The target is a Ni/Fe hydrogenase sequence from the Bacteroidota/Chlorobiota group, possibly a single domain: MKNLNHKTTRIFGIGNSARQDDGLGWAFLDEIQRKGIFKGELHYCYQLNIEDAELVADAEKVIFADAYASDLSEGYKIEECKTNGEISYTTHALSPEAILALCENVYGKKPEAYVLKIKGFEWELSEGLTESAKQNLSGALEKVSEFL

The starting design is a 66-residue minibinder with three helices: VRKRRDELGSSEEELEKLIEFGPRMLSRMMKRIKSKGGEISEKDIKNLITIVDLIIERIEEILEAQ

Backbone model:
């Protein structure tokens, strides 16, 4: 993973801060903004929508940060996001892979893209991250900061 | 920056933006298909249909959120 601190880097924080650890994607963006060294754009959203494909296509590098319910050995994972050029979706949700397929098919663009998963634990209708989720968020921030 | 909580406007404004965006997206894809030498592939047809479905799904989502 190359240096991600560019004006053409866009980070999408996905989630809902009203549902405890589902706010991890937004909390990740809050911490990046608080550090004040990131040069790119921060985009808060509840979900990815079809219109986001234009923003993604116009970027050189993209990170999709989201809460993850299943186990992760380090409490987070960052990995390259790829598409096979086929646009697909499930249950009305637009995945990062589907966004990349839209970028390729509509705009002819293949931005460098990553998915950042951060393990969450509780999802009740309440604000605030669990302590375990905060620890995983800190690990994710430290890892990504190596590339900023 | 796009945020649900900080979003200005109503479902009508979201729908109006999508009505403008949808045709633009389809038009741009058609231009790319034509630039490939003219013949549309089965994959291109499937992708076009999927984009239309995604636009419709997004419209329905906006209307249901009212």
């Amino acid at each position: 993973m190359k240096n991600l601190n560019h004006k053409t880097t866009r980070i999408f924080g996905i989630g809902n801060s009203a549902r405890q650890d589902d706010g991890l994607g937004w909390a990740f963006l809050d911490e990046i903004q608080r550090k004040g060294i990131f040069k790119g754009e921060l985009h808060y959203c509840y979900q990815l929508n079809i219109e986001d494909a234009e923003l993604v296509a116009d970027a050189e590098k993209v990170i999709f940060a989201d809460a993850y319910a299943s186990d992760l050995s380090e409490g987070y994972k960052i990995e390259e996001c790829k598409t096979n050029g086929e646009i697909s979706y499930t249950t009305h949700a637009l995945s990062p892979e589907a966004i990349l397929a839209l970028c390729e098919n509509v705009y002819g663009k293949k931005p460098e893209a990553y998915v950042l998963k951060i393990k969450g634990f509780e999802w009740e209708l309440s604000e605030g991250l669990t302590e375990s989720a905060k620890q995983n968020l800190s690990g994710a921030l430290e890892k990504v900061s190596e590339f900023l | 920056v796009r945020k649900r909580r900080d979003e200005l406007g109503s479902s009508e404004e979201e729908l109006e933006k999508l009505i403008e965006f949808g045709p633009r997206m389809l038009s741009r894809m058609m231009k790319r298909i034509k630039s490939k030498g003219g013949e549309i592939s089965e994959k291109d047809i499937k992708n076009l249909i999927t984009i239309v479905d995604l636009i419709i799904e997004r419209i329905e989502e906006i209307l249901e959120a009212q």

The site combines helical target residues, including Ile50, Glu51, Glu54 and Leu102 to Tyr107, with strand residue Tyr44 and loop residues such as Ile87 and Tyr89. The binder meets it mainly through helices 2 and 3. All structures and binding outcomes here are computed predictions, not measurements. Substitutions are always in the binder, and each mutant is compared with the reference, the best design so far.

## Mutant 1

Leucine goes in place of Arg28, which packs on target Tyr107, and phenylalanine in place of Arg58, which touches target Asn49 and forms a salt bridge with Glu51. Predicted affinity falls, and the starting design remains the reference. Leu28 contacts target Val106 and Tyr107, while Phe58 lies against Ile50. The added hydrophobic packing probably cannot repay the lost salt bridge.

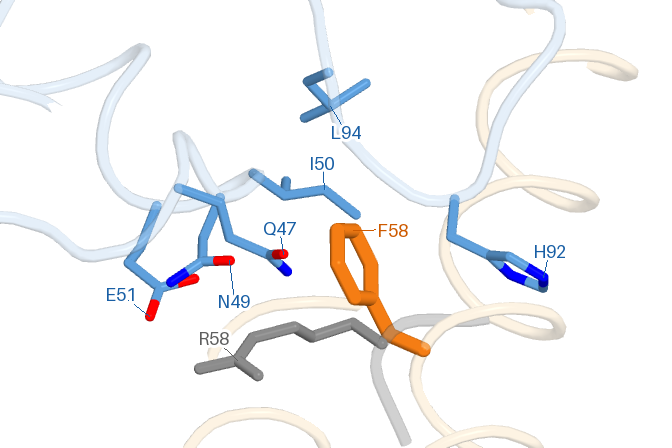
Phenylalanine in place of Arg58 near target Asn49, Ile50 and Glu51, with the old side chain gray, the new one orange and the target blue. The close-ups each come from a single predicted structure, whose polar contacts are dashed; only those that persist from model to model count as bonds in the text.

## Mutant 2

This mutant has methionine in place of Arg32, phenylalanine in place of Asn47 and histidine in place of Arg58. The first two originally hydrogen-bond around target Asn105, and the third pairs with Glu51. Predicted affinity is about level, so the reference stays. Met32 touches target Val106, Phe47 packs on Ile87, Leu102 and Asn105, and His58 hydrogen-bonds to Glu51. Keeping a polar link to that carboxylate may limit the cost of losing arginine.

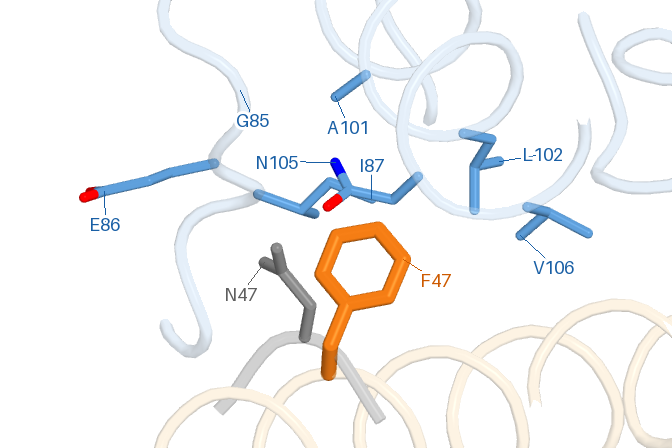
Phenylalanine in place of Asn47, with target Ile87, Leu102 and Asn105.

## Mutant 3

Alanine is put in place of Glu7, which has no steady contact, and valine in place of Phe21, which covers target Ile50, Glu51 and Glu54. The mutant is expected to be a stronger binder and becomes the reference. Val21 still touches both glutamates. Binder Leu8 gains target Trp26 and Tyr44, and Lys17 reaches Glu51. A smaller side chain or one less negative charge may let the binder settle against this acidic surface.

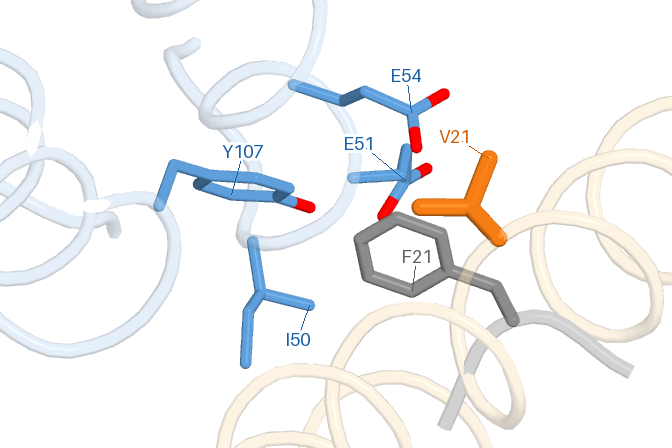
Valine in place of Phe21, with target Ile50, Glu51 and Glu54.

## Mutant 4

Helix 1 receives isoleucine in place of Arg4, which lacks a stable partner, and alanine in place of Leu8, which packs on target Trp26 and Tyr44 to Tyr46. By the model, binding is about as likely as before, and neither is kept. Ala8 loses those contacts, but Ile4 touches target His43 and makes backbone hydrogen bonds with Leu42 and Tyr44, possibly in compensation.

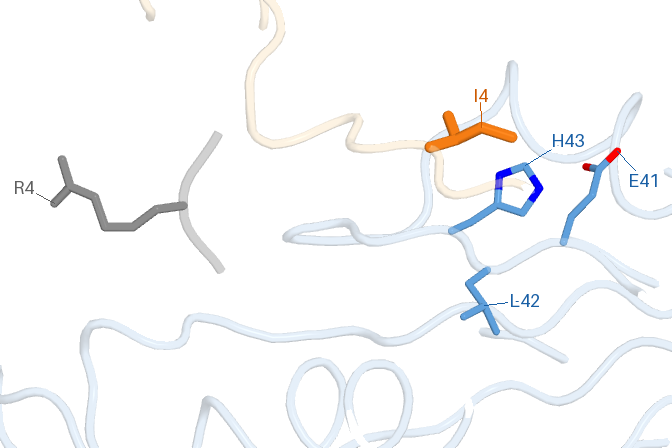
Isoleucine in place of Arg4 near target Leu42 and His43, with the old binder overlaid on the new pose.

## Mutant 5

Arginine stands in place of Lys17, which touches target Glu51, and lysine in place of Arg24, the salt-bridge partner of target Glu54. Predicted affinity barely moves, and the reference is retained. Both contacts survive, presumably because each position keeps a long, positively charged side chain.

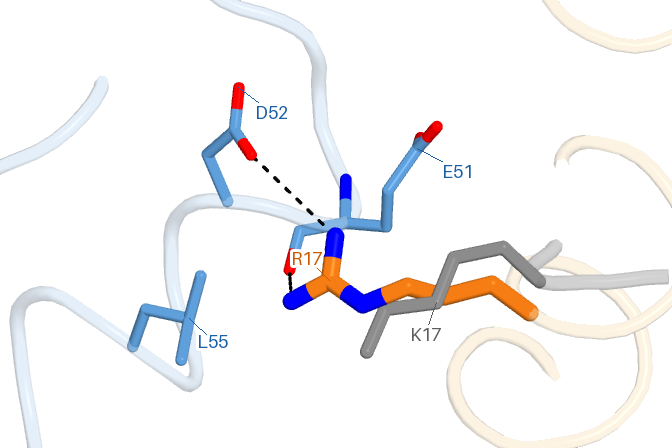
Arginine in place of Lys17, with target Glu51, Asp52 and Leu55.

## Mutant 6

The substitutions are proline in place of Lys3, asparagine in place of Arg5 and glycine in place of Leu8. Lys3 has no lasting contact, Arg5 grazes target Tyr46, and Leu8 rests on the aromatic patch around Trp26. The mutant is expected to bind about as well and is not adopted. Pro3 meets target Trp123, Asn5 brushes Asn16 and Arg19, and Gly8 only skims Tyr46. Helix 1 seems able to find alternative placements at this stage.

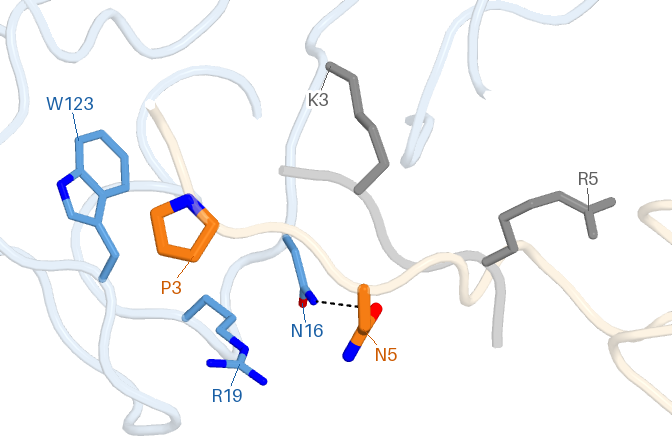
Proline in place of Lys3 and asparagine in place of Arg5 near target Asn16, Arg19 and Trp123, with the old binder overlaid on the new pose.

## Mutant 7

Glutamine appears in place of Val1 and tyrosine in place of Arg4; neither old residue holds a steady contact in the reference. Predicted affinity rises, and both substitutions are carried forward. Gln1 stays free, whereas Tyr4 packs on target Trp26, Asp30 and Tyr44 and hydrogen-bonds to Asp30. Binder Ala7 also reaches Tyr44. Tyrosine is the likelier contributor, offering a ring to the aromatics and a hydroxyl to the carboxylate.

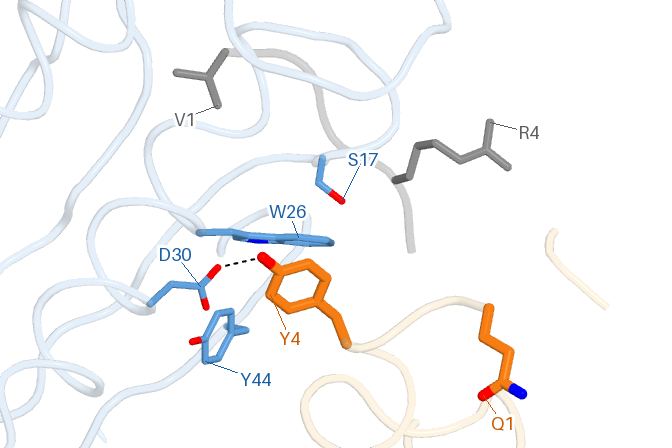
Tyrosine in place of Arg4 and glutamine in place of Val1 near target Ser17, Trp26, Asp30 and Tyr44, with the old binder overlaid on the new pose.

## Mutant 8

Leucine is introduced in place of Asp6, with arginine in place of both Lys43 and Asp53. Asp6 has no regular partner, Lys43 grazes target Gly85 and Asn105, and Asp53 grazes Tyr89. A weaker binder is expected, so the reference stands. Leu6 stays unengaged, Arg43 hydrogen-bonds to the target Gly85 backbone, and Arg53 packs on Tyr89. Binder Tyr4, however, lets go of Asp30 and Tyr44, which may outweigh those gains.

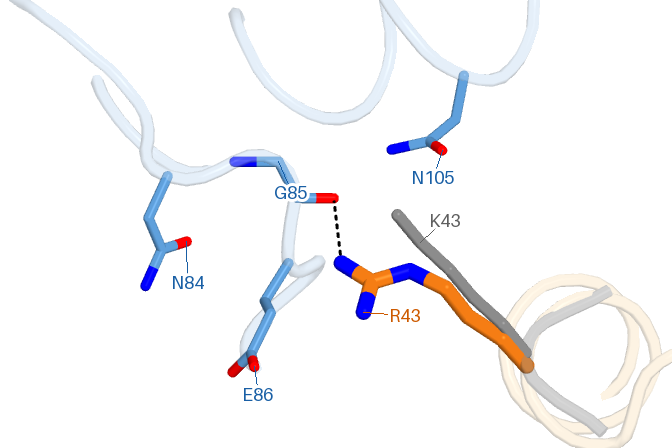
Arginine in place of Lys43, with target Gly85 and Asn105.

## Mutant 9

Helix 3 takes lysine in place of Arg58, which spans target Asn49 to Glu51, and serine in place of Glu61, which hydrogen-bonds to target Gln47. Predicted affinity falls sharply, and the mutant is dropped. Lys58 hydrogen-bonds to Asn49 but misses Glu51, Ser61 holds nothing, and binder Tyr4 loses target Asp30. Positive charge alone may not suffice at position 58, although the shortened residue 61 could share responsibility.

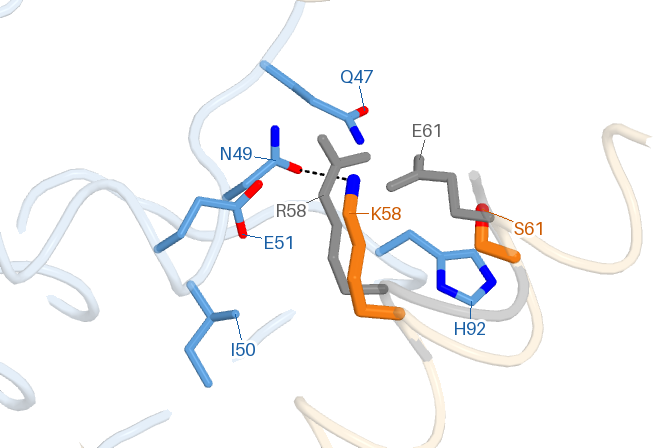
Lysine in place of Arg58 and serine in place of Glu61, with target Gln47, Asn49 and Glu51.

## Mutant 10

Here valine is in place of Arg2, phenylalanine in place of Arg24 and histidine in place of Arg58. Arg2 has no steady contact, while the other two form salt bridges with target Glu54 and Glu51, respectively. By the model, this mutant is far less likely to bind, and it is set aside. It cannot be placed reliably on the target, so its contacts are unknown. Since mutant 2 tolerates His58, losing both arginine pairings together is a plausible cause.

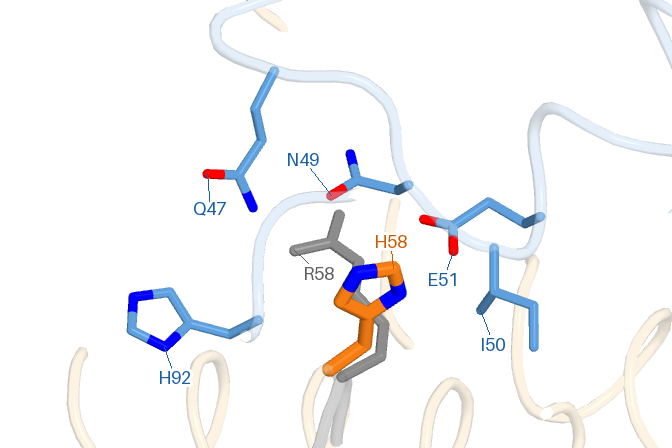
Histidine in place of Arg58 near target Asn49, Ile50 and Glu51, with the mutant overlaid on the reference pose.

## Mutant 11

Alanine goes in place of Arg32, which touches target Val106 and hydrogen-bonds to the Asn105 backbone, and glutamine in place of Glu57, which hydrogen-bonds to target Tyr89. Predicted affinity is essentially unchanged, as is the reference. Ala32 has no steady contact, and Gln57 only brushes target Tyr89 to Thr91. Both original hydrogen bonds appear dispensable.

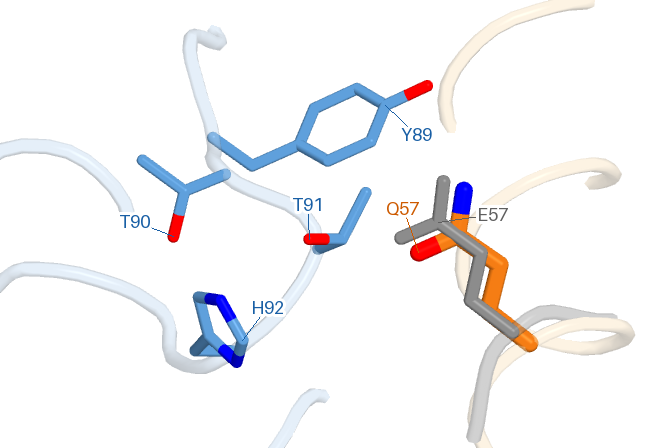
Glutamine in place of Glu57, with target Tyr89, Thr90 and Thr91.

## Mutant 12

This mutant carries arginine in place of Lys17, phenylalanine in place of Met29 and histidine in place of Glu57. The old residues touch target Glu51, Val106 and Tyr89, respectively. It is more likely to bind, by the model, and becomes the reference. Arg17 forms a salt bridge with target Asp52, hydrogen-bonds to the Glu51 backbone and packs on Leu55. Phe29 covers Asn105 and Val106, while His57 has no fixed partner. Arg17 brings no predicted gain in mutant 5, so any benefit probably depends on the accompanying residues.

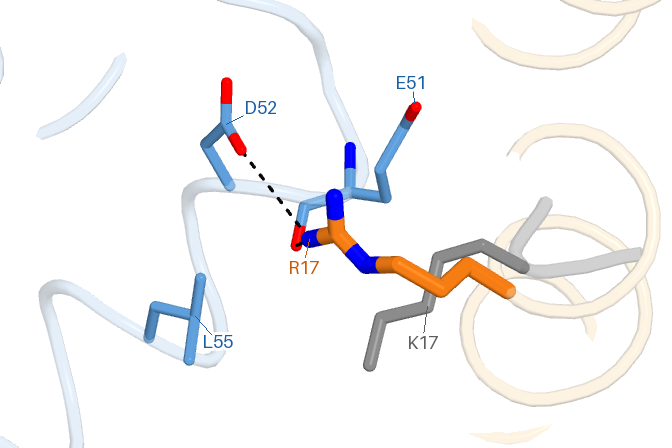
Arginine in place of Lys17, with target Glu51, Asp52 and Leu55.

## Mutant 13

Leucine is placed at the unengaged position 6, in place of Asp6, and asparagine in place of Thr50, which packs on target Ile87 and Tyr89. The mutant is expected to be a much weaker binder and is discarded. Asn50 hydrogen-bonds to the Ile87 backbone but leaves Tyr89. Leu6 barely reaches target Tyr44, and binder Tyr4 loses Trp26 and Asp30. Tyr4 also slips in mutant 8, suggesting that Leu6 unsettles helix 1, though the lost threonine packing may contribute.

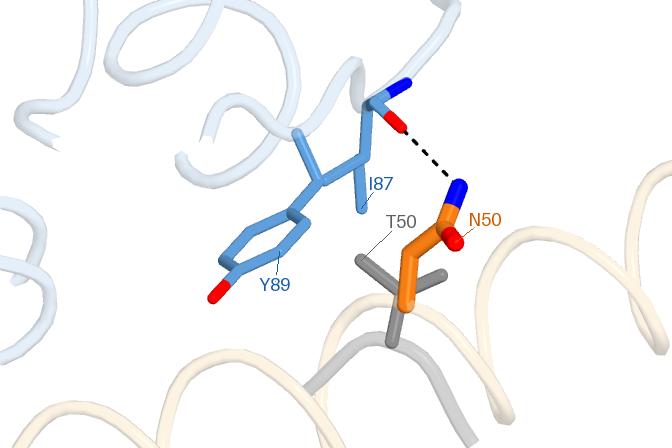
Asparagine in place of Thr50, with target Ile87 and Tyr89.

## Mutant 14

Valine sits in place of Ala7, arginine in place of His57 and phenylalanine in place of Arg58. Ala7 touches target Tyr44, His57 is free, and Arg58 pairs with Glu51. Predicted affinity falls steeply, leaving the reference intact. Val7 keeps Tyr44, Arg57 meets Tyr89, and Phe58 packs on target Asn49, Ile50 and Leu94. The Glu51 salt bridge disappears, as does binder Arg17's bridge to Asp52. As in mutant 1, a ring seems a poor exchange for the charge pair.

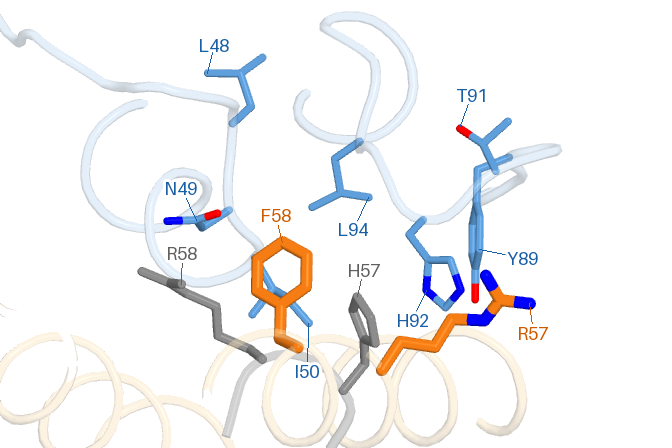
Phenylalanine in place of Arg58 and arginine in place of His57, with target Asn49, Ile50, Tyr89 and Leu94.

## Mutant 15

Glutamate is put in place of Gln1, histidine in place of Arg28 and serine in place of Asn47. Gln1 grazes target Ser17 and Glu127, Arg28 packs on Tyr107, and Asn47 touches Ile87 and hydrogen-bonds to Asn105. Binding is predicted to be comparable, and the reference holds. His28 contacts target Val106 and Tyr107, while Glu1 and Ser47 merely brush Glu127 and Ile87, respectively. These positions appear tolerant.

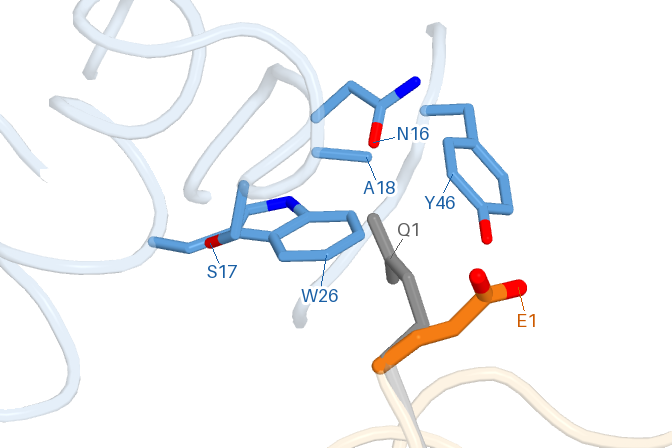
Glutamate in place of Gln1, with target Asn16, Ser17 and Ala18.

## Mutant 16

The substitutions are glycine in place of Leu8 and leucine in place of both Phe29 and Ile51. Leu8 rests on the target's Trp26 patch, Phe29 on Asn105 and Val106, and Ile51 on Ile87 and Leu102. A far weaker binder is expected, and none is kept. Gly8 only skims target Tyr46, Leu29 loses Val106, and Leu51 barely meets Leu102 and Val106. Mutant 6 tolerates Gly8, so the likely cause is looser packing across all three helices together.

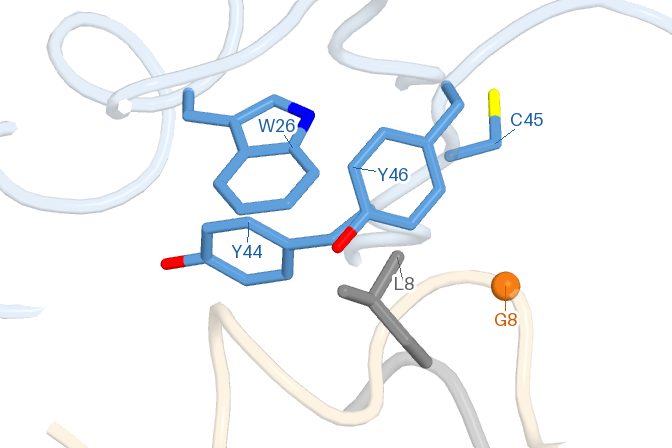
Glycine in place of Leu8, with target Trp26, Tyr44, Cys45 and Tyr46.

## Final design

Mutant 12 is the best overall and is expected to bind much more strongly than the starting design: QRKYRDALGSSEEELERLIEVGPRMLSRFMKRIKSKGGEISEKDIKNLITIVDLIIHRIEEILEAQ

It carries Gln1, Tyr4, Ala7, Arg17, Val21, Phe29 and His57, and its interface is modelled with confidence.

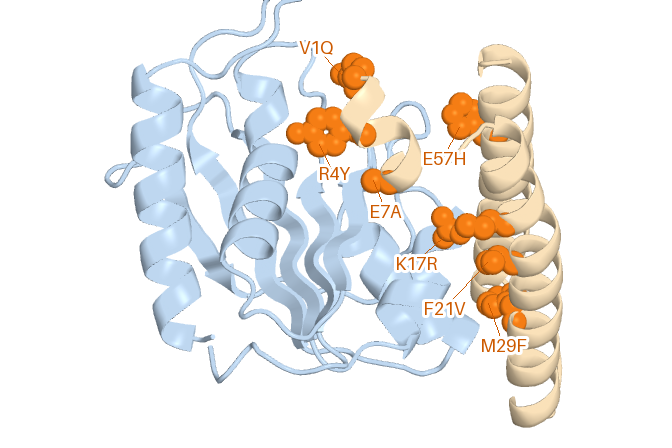
The final complex, with the target pale blue, the binder pale orange and side chains that differ from the start as orange spheres.

The predictions favor a binder that meets the target's acidic helix with positive side chains: Arg58 against Glu51, Arg17 against Asp52, and arginine or lysine at position 24 against Glu54. Compact Val21 fits beside these pairs. Binder Met25, Phe29, Thr50, Ile51 and Leu54 supply packing across target Ile50, Ile87, Tyr89, Leu94, Leu102 and Val106. On helix 1, the predictions favor a hydrogen-bonding aromatic, Tyr4, at target Trp26, Asp30 and Tyr44, with Ala7 and Leu8 alongside. Binder positions 1, 28, 32, 47 and 57 allow some variation.

The predictions argue against losing position 58's polar link to target Glu51, removing the arginines at 24 and 58 together, or loosening several packing residues at once. Leu6, Asn50 and Ser61 also appear only in mutants predicted to be weaker, although none is tested alone.